User: The target is a histidine kinase from Acidianus: MSLKQFISKTPITCEPSNSIKEAASIMRKNNVSSLVLFNGKYPVGIVTERDITRAVADGIDLNKPVESIASKNVISIDSSKNVLDAAVLMKTHGIRHLLVLDGEKLIGVLSQRDISDALSVMMMEELTY

The starting design is a 63-residue minibinder: ESSEELRFLLFRIFKRVFRRFLRFFFEDGGGGGDDDEDDLYFLKFMLKFFKKALRKLLRALDQ

A model of the two together, with the target as the first chain:
Amino acid sequence: MSLKQFISKTPITCEPSNSIKEAASIMRKNNVSSLVLFNGKYPVGIVTERDITRAVADGIDLNKPVESIASKNVISIDSSKNVLDAAVLMKTHGIRHLLVLDGEKLIGVLSQRDISDALSVMMMEELTY
Amino acid sequence: ESSEELRFLLFRIFKRVFRRFLRFFFEDGGGGGDDDEDDLYFLKFMLKFFKKALRKLLRALDQ
Repeated sequence: MSLKQFISKTPITCEPSNSIKEAASIMRKNNVSSLVLFNGKYPVGIVTERDITRAVADGIDLNKPVESIASKNVISIDSSKNVLDAAVLMKTHGIRHLLVLDGEKLIGVLSQRDISDALSVMMMEELTY
Repeated sequence: ESSEELRFLLFRIFKRVFRRFLRFFFEDGGGGGDDDEDDLYFLKFMLKFFKKALRKLLRALDQ
């Protein structure tokens, strides 16, 4: 089963120069737990609620650019790959999020929870008569 | 109608157990540098195991 079947939303993005506070606001308004940092042409990072929580706990000035707390270790997978390939790639790189590309076009972001939900649904649907 | 309730409950419990396995797969074995092929085979094996187990339980409920 390909990853395209599980991409239902356009990824929510922000600029690396947006403040941490602005990034949190974007997450809240769009009801998402992560943002792709996008420089207008390429994804350059991912920031998550966990990153923002850590920044608050560490007393980081929330007016600083969100890129200062974002993960720069951005790994992508082609949308033609399947959910199992995505799971293994996340494990291999020790990451919780993958960018999903169709060619060079960013079409989505998958979390470990998204992968777990997709596998759970797939397994249950195959066994239901 | 209790059969349908048991089936629903069984799916919920099994989904929870399956999610715990996936968390283990990502966290306890994660970042270990294992061969991607070995991880893929293990994951496929566990999915097959979970499918077999759930199928047997559902069959038992239908008796």

Where do they meet?

Model: The binder's two helices lie against a mostly helical, largely hydrophobic site. One stretch includes target L84, A87, V88, M90 and K91, and another runs from target Q112 through L119, M123 and M124 to E126 and L127. Every structure and binding effect here is a computer prediction rather than a measurement. Each candidate is made from the best design so far, called the template, and compared with it.

User: What does K56E do?

Model: The candidate ranks about the same, so the template stays. This replacement reverses a charge on binder helix 2, but neither lysine nor glutamate keeps in touch with the target, which probably explains the indifference.

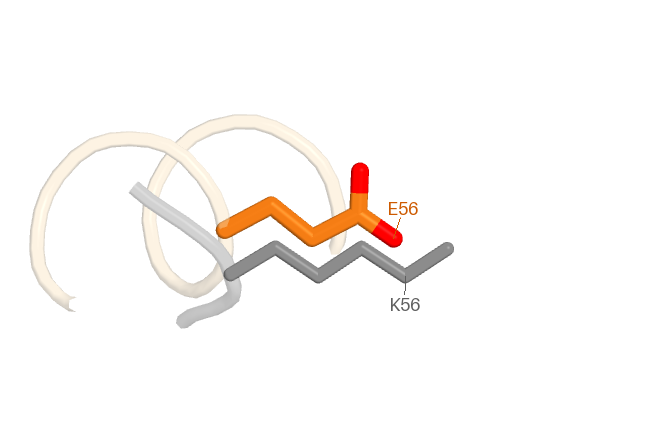
Binder K56E, with the old side chain gray and the new one orange; target residues, blue in close-ups, are too distant to be drawn here. In every panel, a dashed line is a polar contact in that particular model; a bond that most other predictions lack is treated as absent in the text.

User: And F25L?

Model: Predicted affinity decreases sharply. In the template, F25 on helix 1 rests against target A87 and K91 and makes a backbone hydrogen bond to K91. The leucine candidate cannot be placed reliably, so its contacts are unknown. Leucine is still hydrophobic, which suggests that the ring's breadth or reach matters.

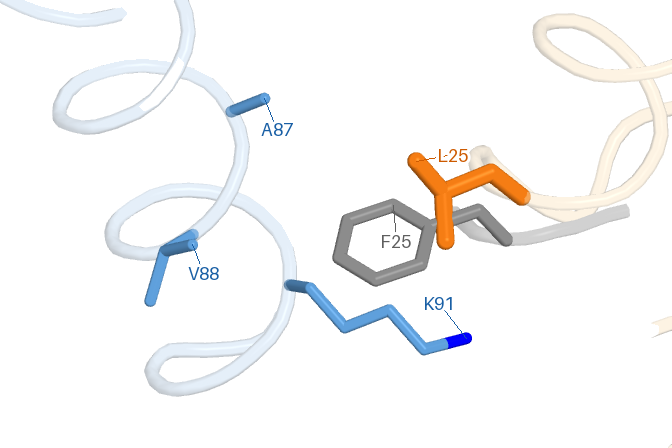
Binder F25L beside target A87, V88 and K91.

User: How does L47A fare?

Model: It ranks worse. L47, on binder helix 2, touches target L84, while the alanine version has no dependable modelled arrangement. A lone methyl group probably leaves hydrophobic space unfilled.

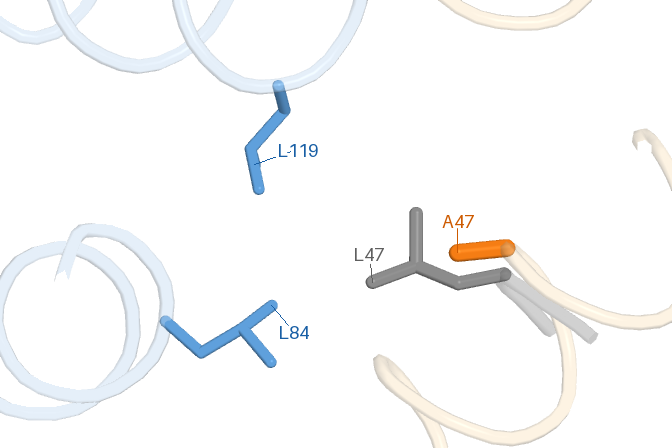
Binder L47A with target L84 and L119.

User: What about K51V?

Model: Predicted affinity is essentially unchanged, and the replacement is not kept. K51 on binder helix 2 lies against target M123 and L127 and forms a salt bridge with E126. Valine touches M123 and E126 but has no charge to pair. Elsewhere, binder R55 gains a hydrogen bond to the E126 backbone, while binder F26 loses target I115 and binder L47 loses target L84. The salt bridge seems dispensable, or its loss is offset.

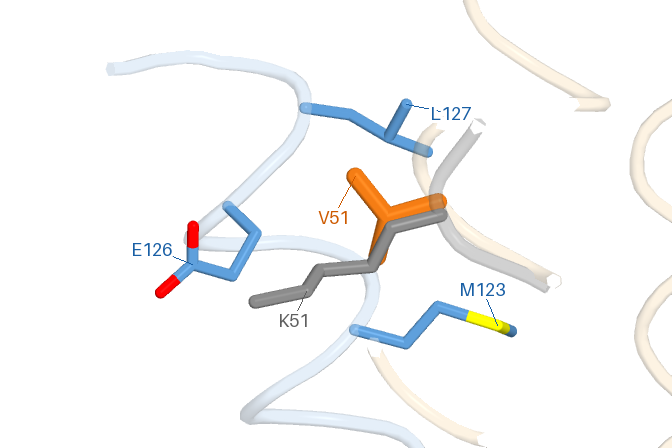
Binder K51V near target M123, E126 and L127.

User: And K51P?

Model: The modelled interface deteriorates severely, leaving no trustworthy picture of the new contacts. Valine also gives up the salt bridge to target E126, so that loss is an unlikely explanation. Proline lacks the backbone amide hydrogen that a helix relies on, and it probably distorts helix 2.

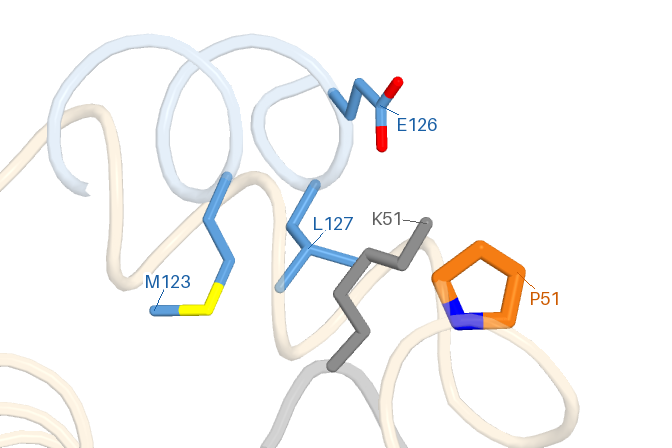
Binder K51P laid onto the template's pose, with target M123, E126 and L127.

User: What happens with K51F?

Model: The modelled interaction gets weaker. Where the phenylalanine would sit is uncertain. A rigid, bulky ring may fit poorly beside target M123 and E126, where flexible lysine and compact valine are both accommodated.

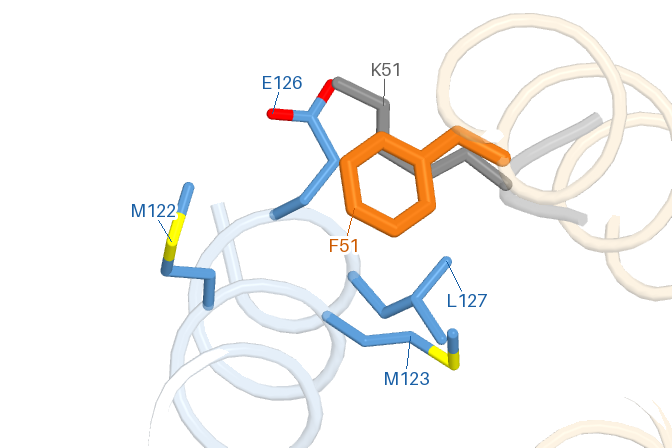
Binder K51F among target M122, M123, E126 and L127.

User: How about L43G?

Model: This candidate ranks far worse. L43 on binder helix 2 meets target L84, leucine against leucine, and the glycine version finds no reliable placement. Glycine removes the side chain and also tends to loosen helices, so either effect could be responsible.

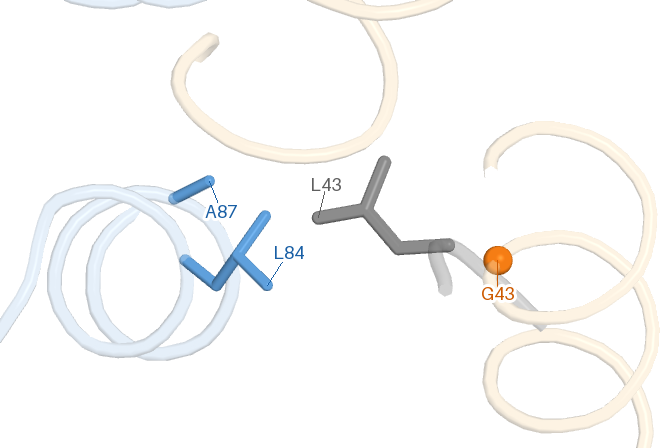
Binder L43G overlaid on the template's pose, with target L84 and A87.

User: What does L22E do?

Model: It brings a large decrease in predicted affinity. L22 on binder helix 1 nestles against target S116 and L119. The glutamate's contacts cannot be established, but burying a negative charge next to L119 without a positive partner is likely to be costly.

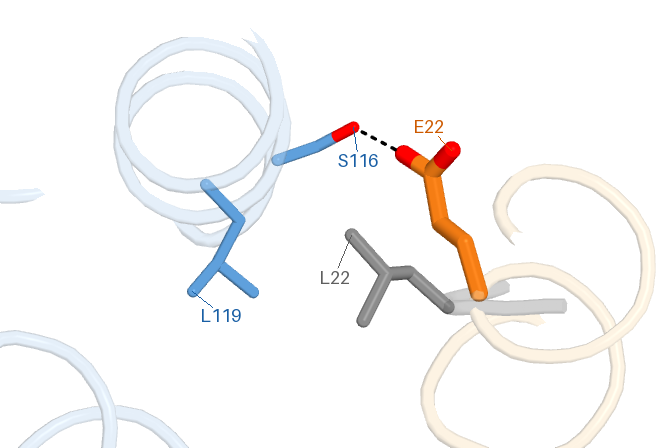
Binder L22E with target S116 and L119.

User: And F26T?

Model: The modelled interface deteriorates. F26 on binder helix 1 spans both stretches of the site, touching target A87, M90, Q112 and I115. No clear arrangement emerges for threonine, which is smaller and more polar and probably cannot cover that surface.

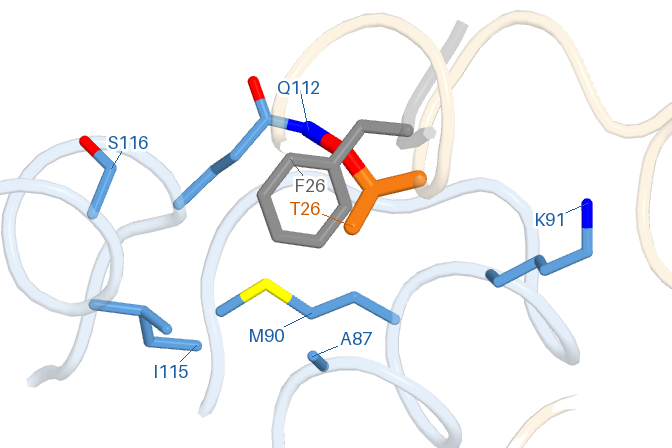
Binder F26T with target A87, M90, K91, Q112, I115 and S116.

User: What about F26L?

Model: It also ranks worse than the template, which is still the starting design. Its contacts are likewise uncertain. Since both a polar and a hydrophobic replacement fall short, the patch around target M90 and Q112 appears to prefer the size or flat shape of phenylalanine.

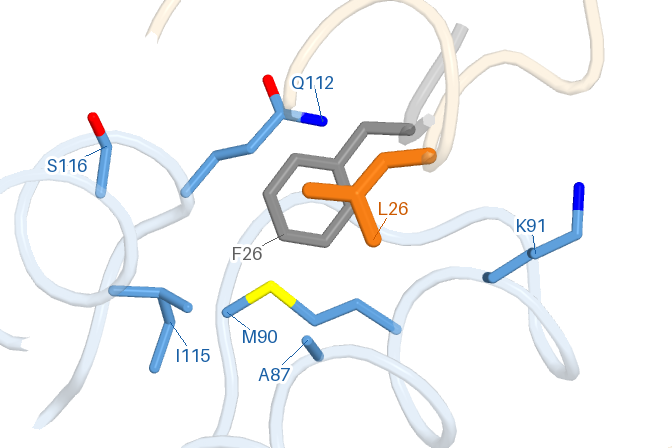
Binder F26L with target A87, M90, K91, Q112, I115 and S116.

User: How does L47M fare?

Model: Predicted affinity increases greatly, and this candidate becomes the template. Where leucine touches target L84, methionine reaches target L119, M122 and M123. Its longer, unbranched side chain can plausibly bend into that hydrophobic cluster, and a need for reach would also explain the decline with alanine. Elsewhere, binder F11 picks up target L127, binder R55 forms a salt bridge with target E126, and binder F26 loses target I115.

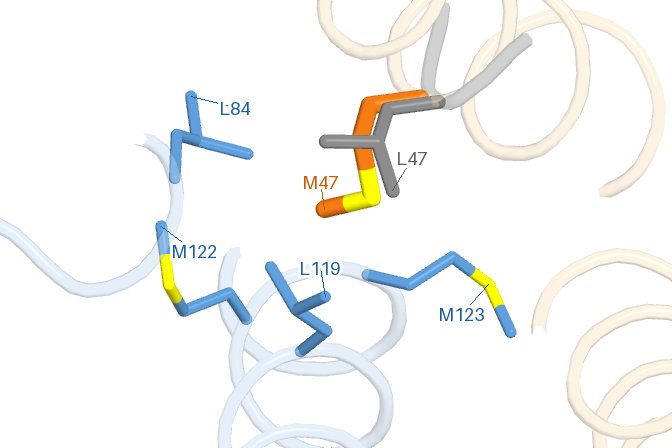
Binder L47M among target L84, L119, M122 and M123.

User: What happens with E27N?

Model: The ranking holds level, so the template keeps E27. Neither glutamate nor asparagine at this helix 1 position makes a lasting contact with the target, and the charge appears to matter little.

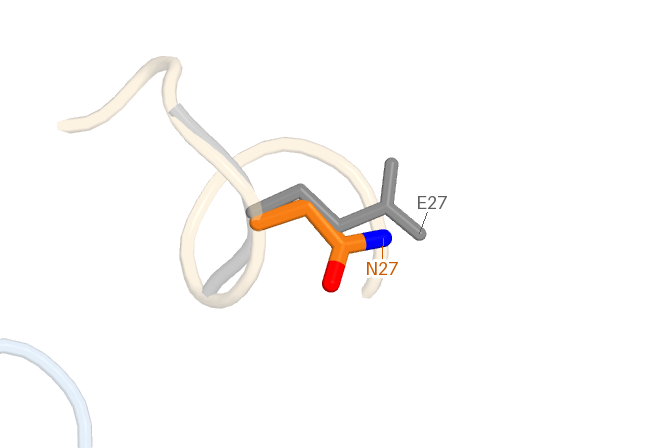
Binder E27N, with no target residue near enough to draw.

User: And F11R?

Model: The modelled interaction gets stronger, making F11R+L47M the template. F11 on helix 1 lies against target M124 and L127, whereas arginine retains just M124, presumably through the hydrocarbon part of its side chain. Binder K15 gains contact with target S120, and binder L58 loses target L127. These contacts do not clearly explain the gain, and no salt bridge appears for the new charge.

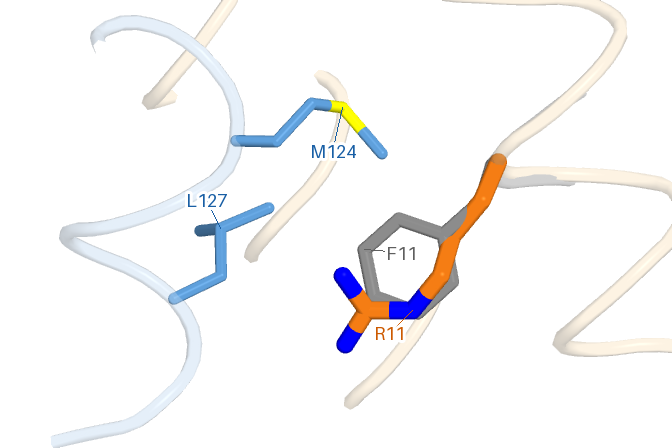
Binder F11R beside target M124 and L127.

User: What does R19Q do?

Model: It leaves predicted affinity about where it is and is not carried forward. In the template, R19 on helix 1 forms a salt bridge with target D117. Glutamine instead hydrogen-bonds to target S120, while binder K15 takes over from R11 in touching target M124. One polar interaction may roughly compensate for the other.

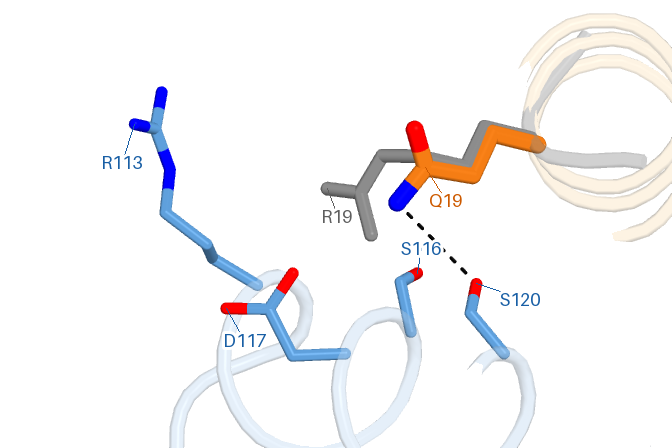
Binder R19Q with target R113, S116, D117 and S120.

User: How about K51S?

Model: The modelled interface improves, and K51S joins the template. Lysine here contacts target M123 and pairs with E126. Serine gives up the salt bridge, stays against M123 and hydrogen-bonds to its backbone. A small side chain with a hydroxyl may suit this spot, consistent with valine being neutral, phenylalanine perhaps too bulky and proline unfriendly to the helix, although those replacements belong to an earlier template.

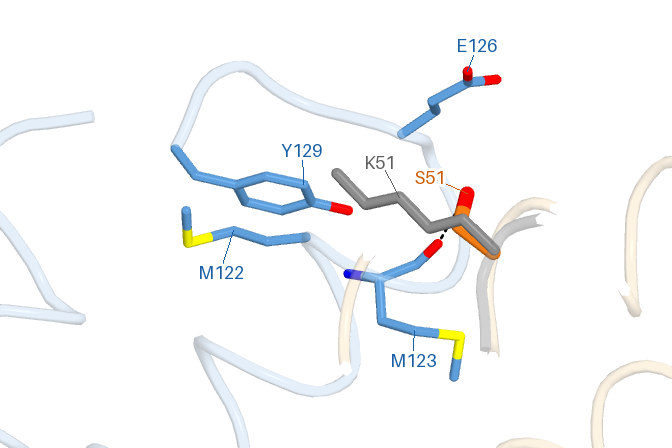
Binder K51S near target M122, M123, E126 and Y129.

User: And K48R?

Model: There is no real change in rank, so K48 stays. The lysine, on binder helix 2, has no persistent partner on the target, while arginine reaches target Y129. That residue ends the target sequence and may be too mobile for the added contact to count for much.

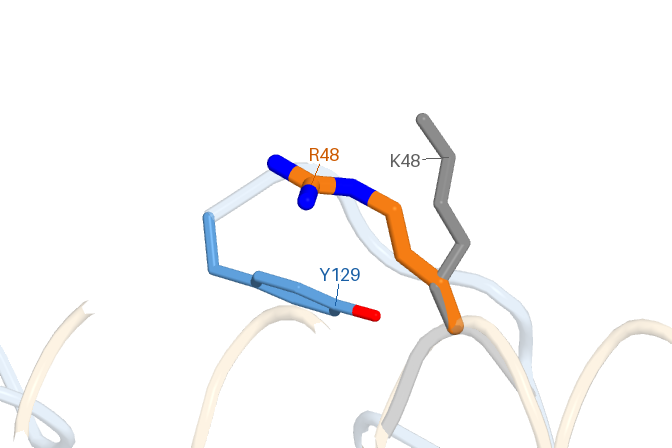
Binder K48R beside target Y129.

User: What about F50H?

Model: The modelled interaction gets much weaker, and the template keeps F50. This helix 2 residue presses against target M123, a typically favorable pairing of aromatic ring and methionine. The histidine candidate cannot be positioned with confidence, but its smaller, more polar ring is probably a poor match for that hydrophobic surface.

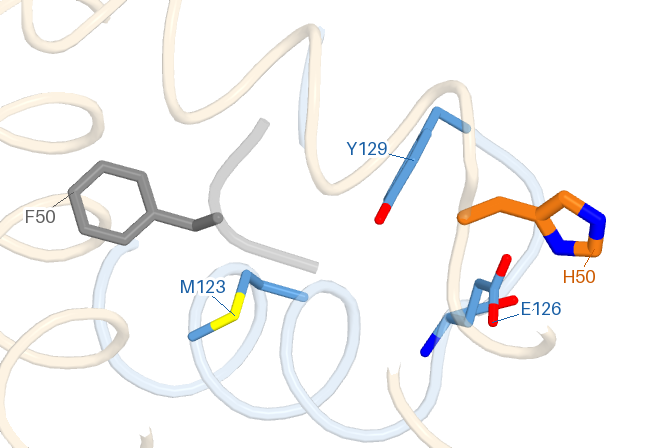
Binder F50H laid onto the template's pose, with target M123, E126 and Y129.

User: Which design is best overall?

Model: F11R+L47M+K51S, which ranks far better than the start and has a confidently predicted interface. Its sequence is: ESSEELRFLLRRIFKRVFRRFLRFFFEDGGGGGDDDEDDLYFLKFMMKFFSKALRKLLRALDQ

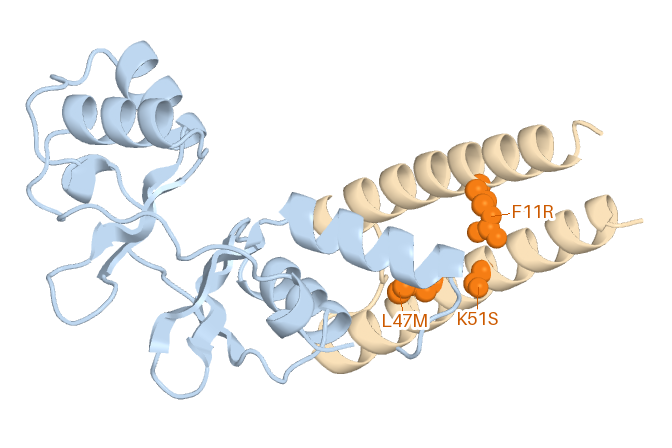
The whole final complex, with the target pale blue, the binder pale orange and the side chains of F11R+L47M+K51S as orange spheres.

User: What does this target want from a binder?

Model: The predictions favor large hydrophobic side chains on both binder helices. On helix 1, that means leucine at 22 against target S116 and L119, phenylalanine at 25 against target K91, and phenylalanine at 26 against target A87, M90 and Q112. On helix 2, it means leucine at 43 against target L84 and phenylalanine at 50 against target M123. The largest predicted gain comes from a long, flexible methionine at 47, which in the final model touches target L84, L119, M122, M123 and Y129.

Around that core, the predictions favor a small hydrogen-bonding serine at 51, facing the backbone of target M123, and arginine at 11 beside target M124, for reasons that remain unclear. The polar replacements at binder 19, 27, 48 and 56 make little difference, even when they add a contact.

They disfavor shrinking the side chains at binder 43 and 47, trading the rings at 25 and 26 for smaller groups, putting a negative charge at 22 or a polar ring at 50, and placing a bulky ring or proline at 51.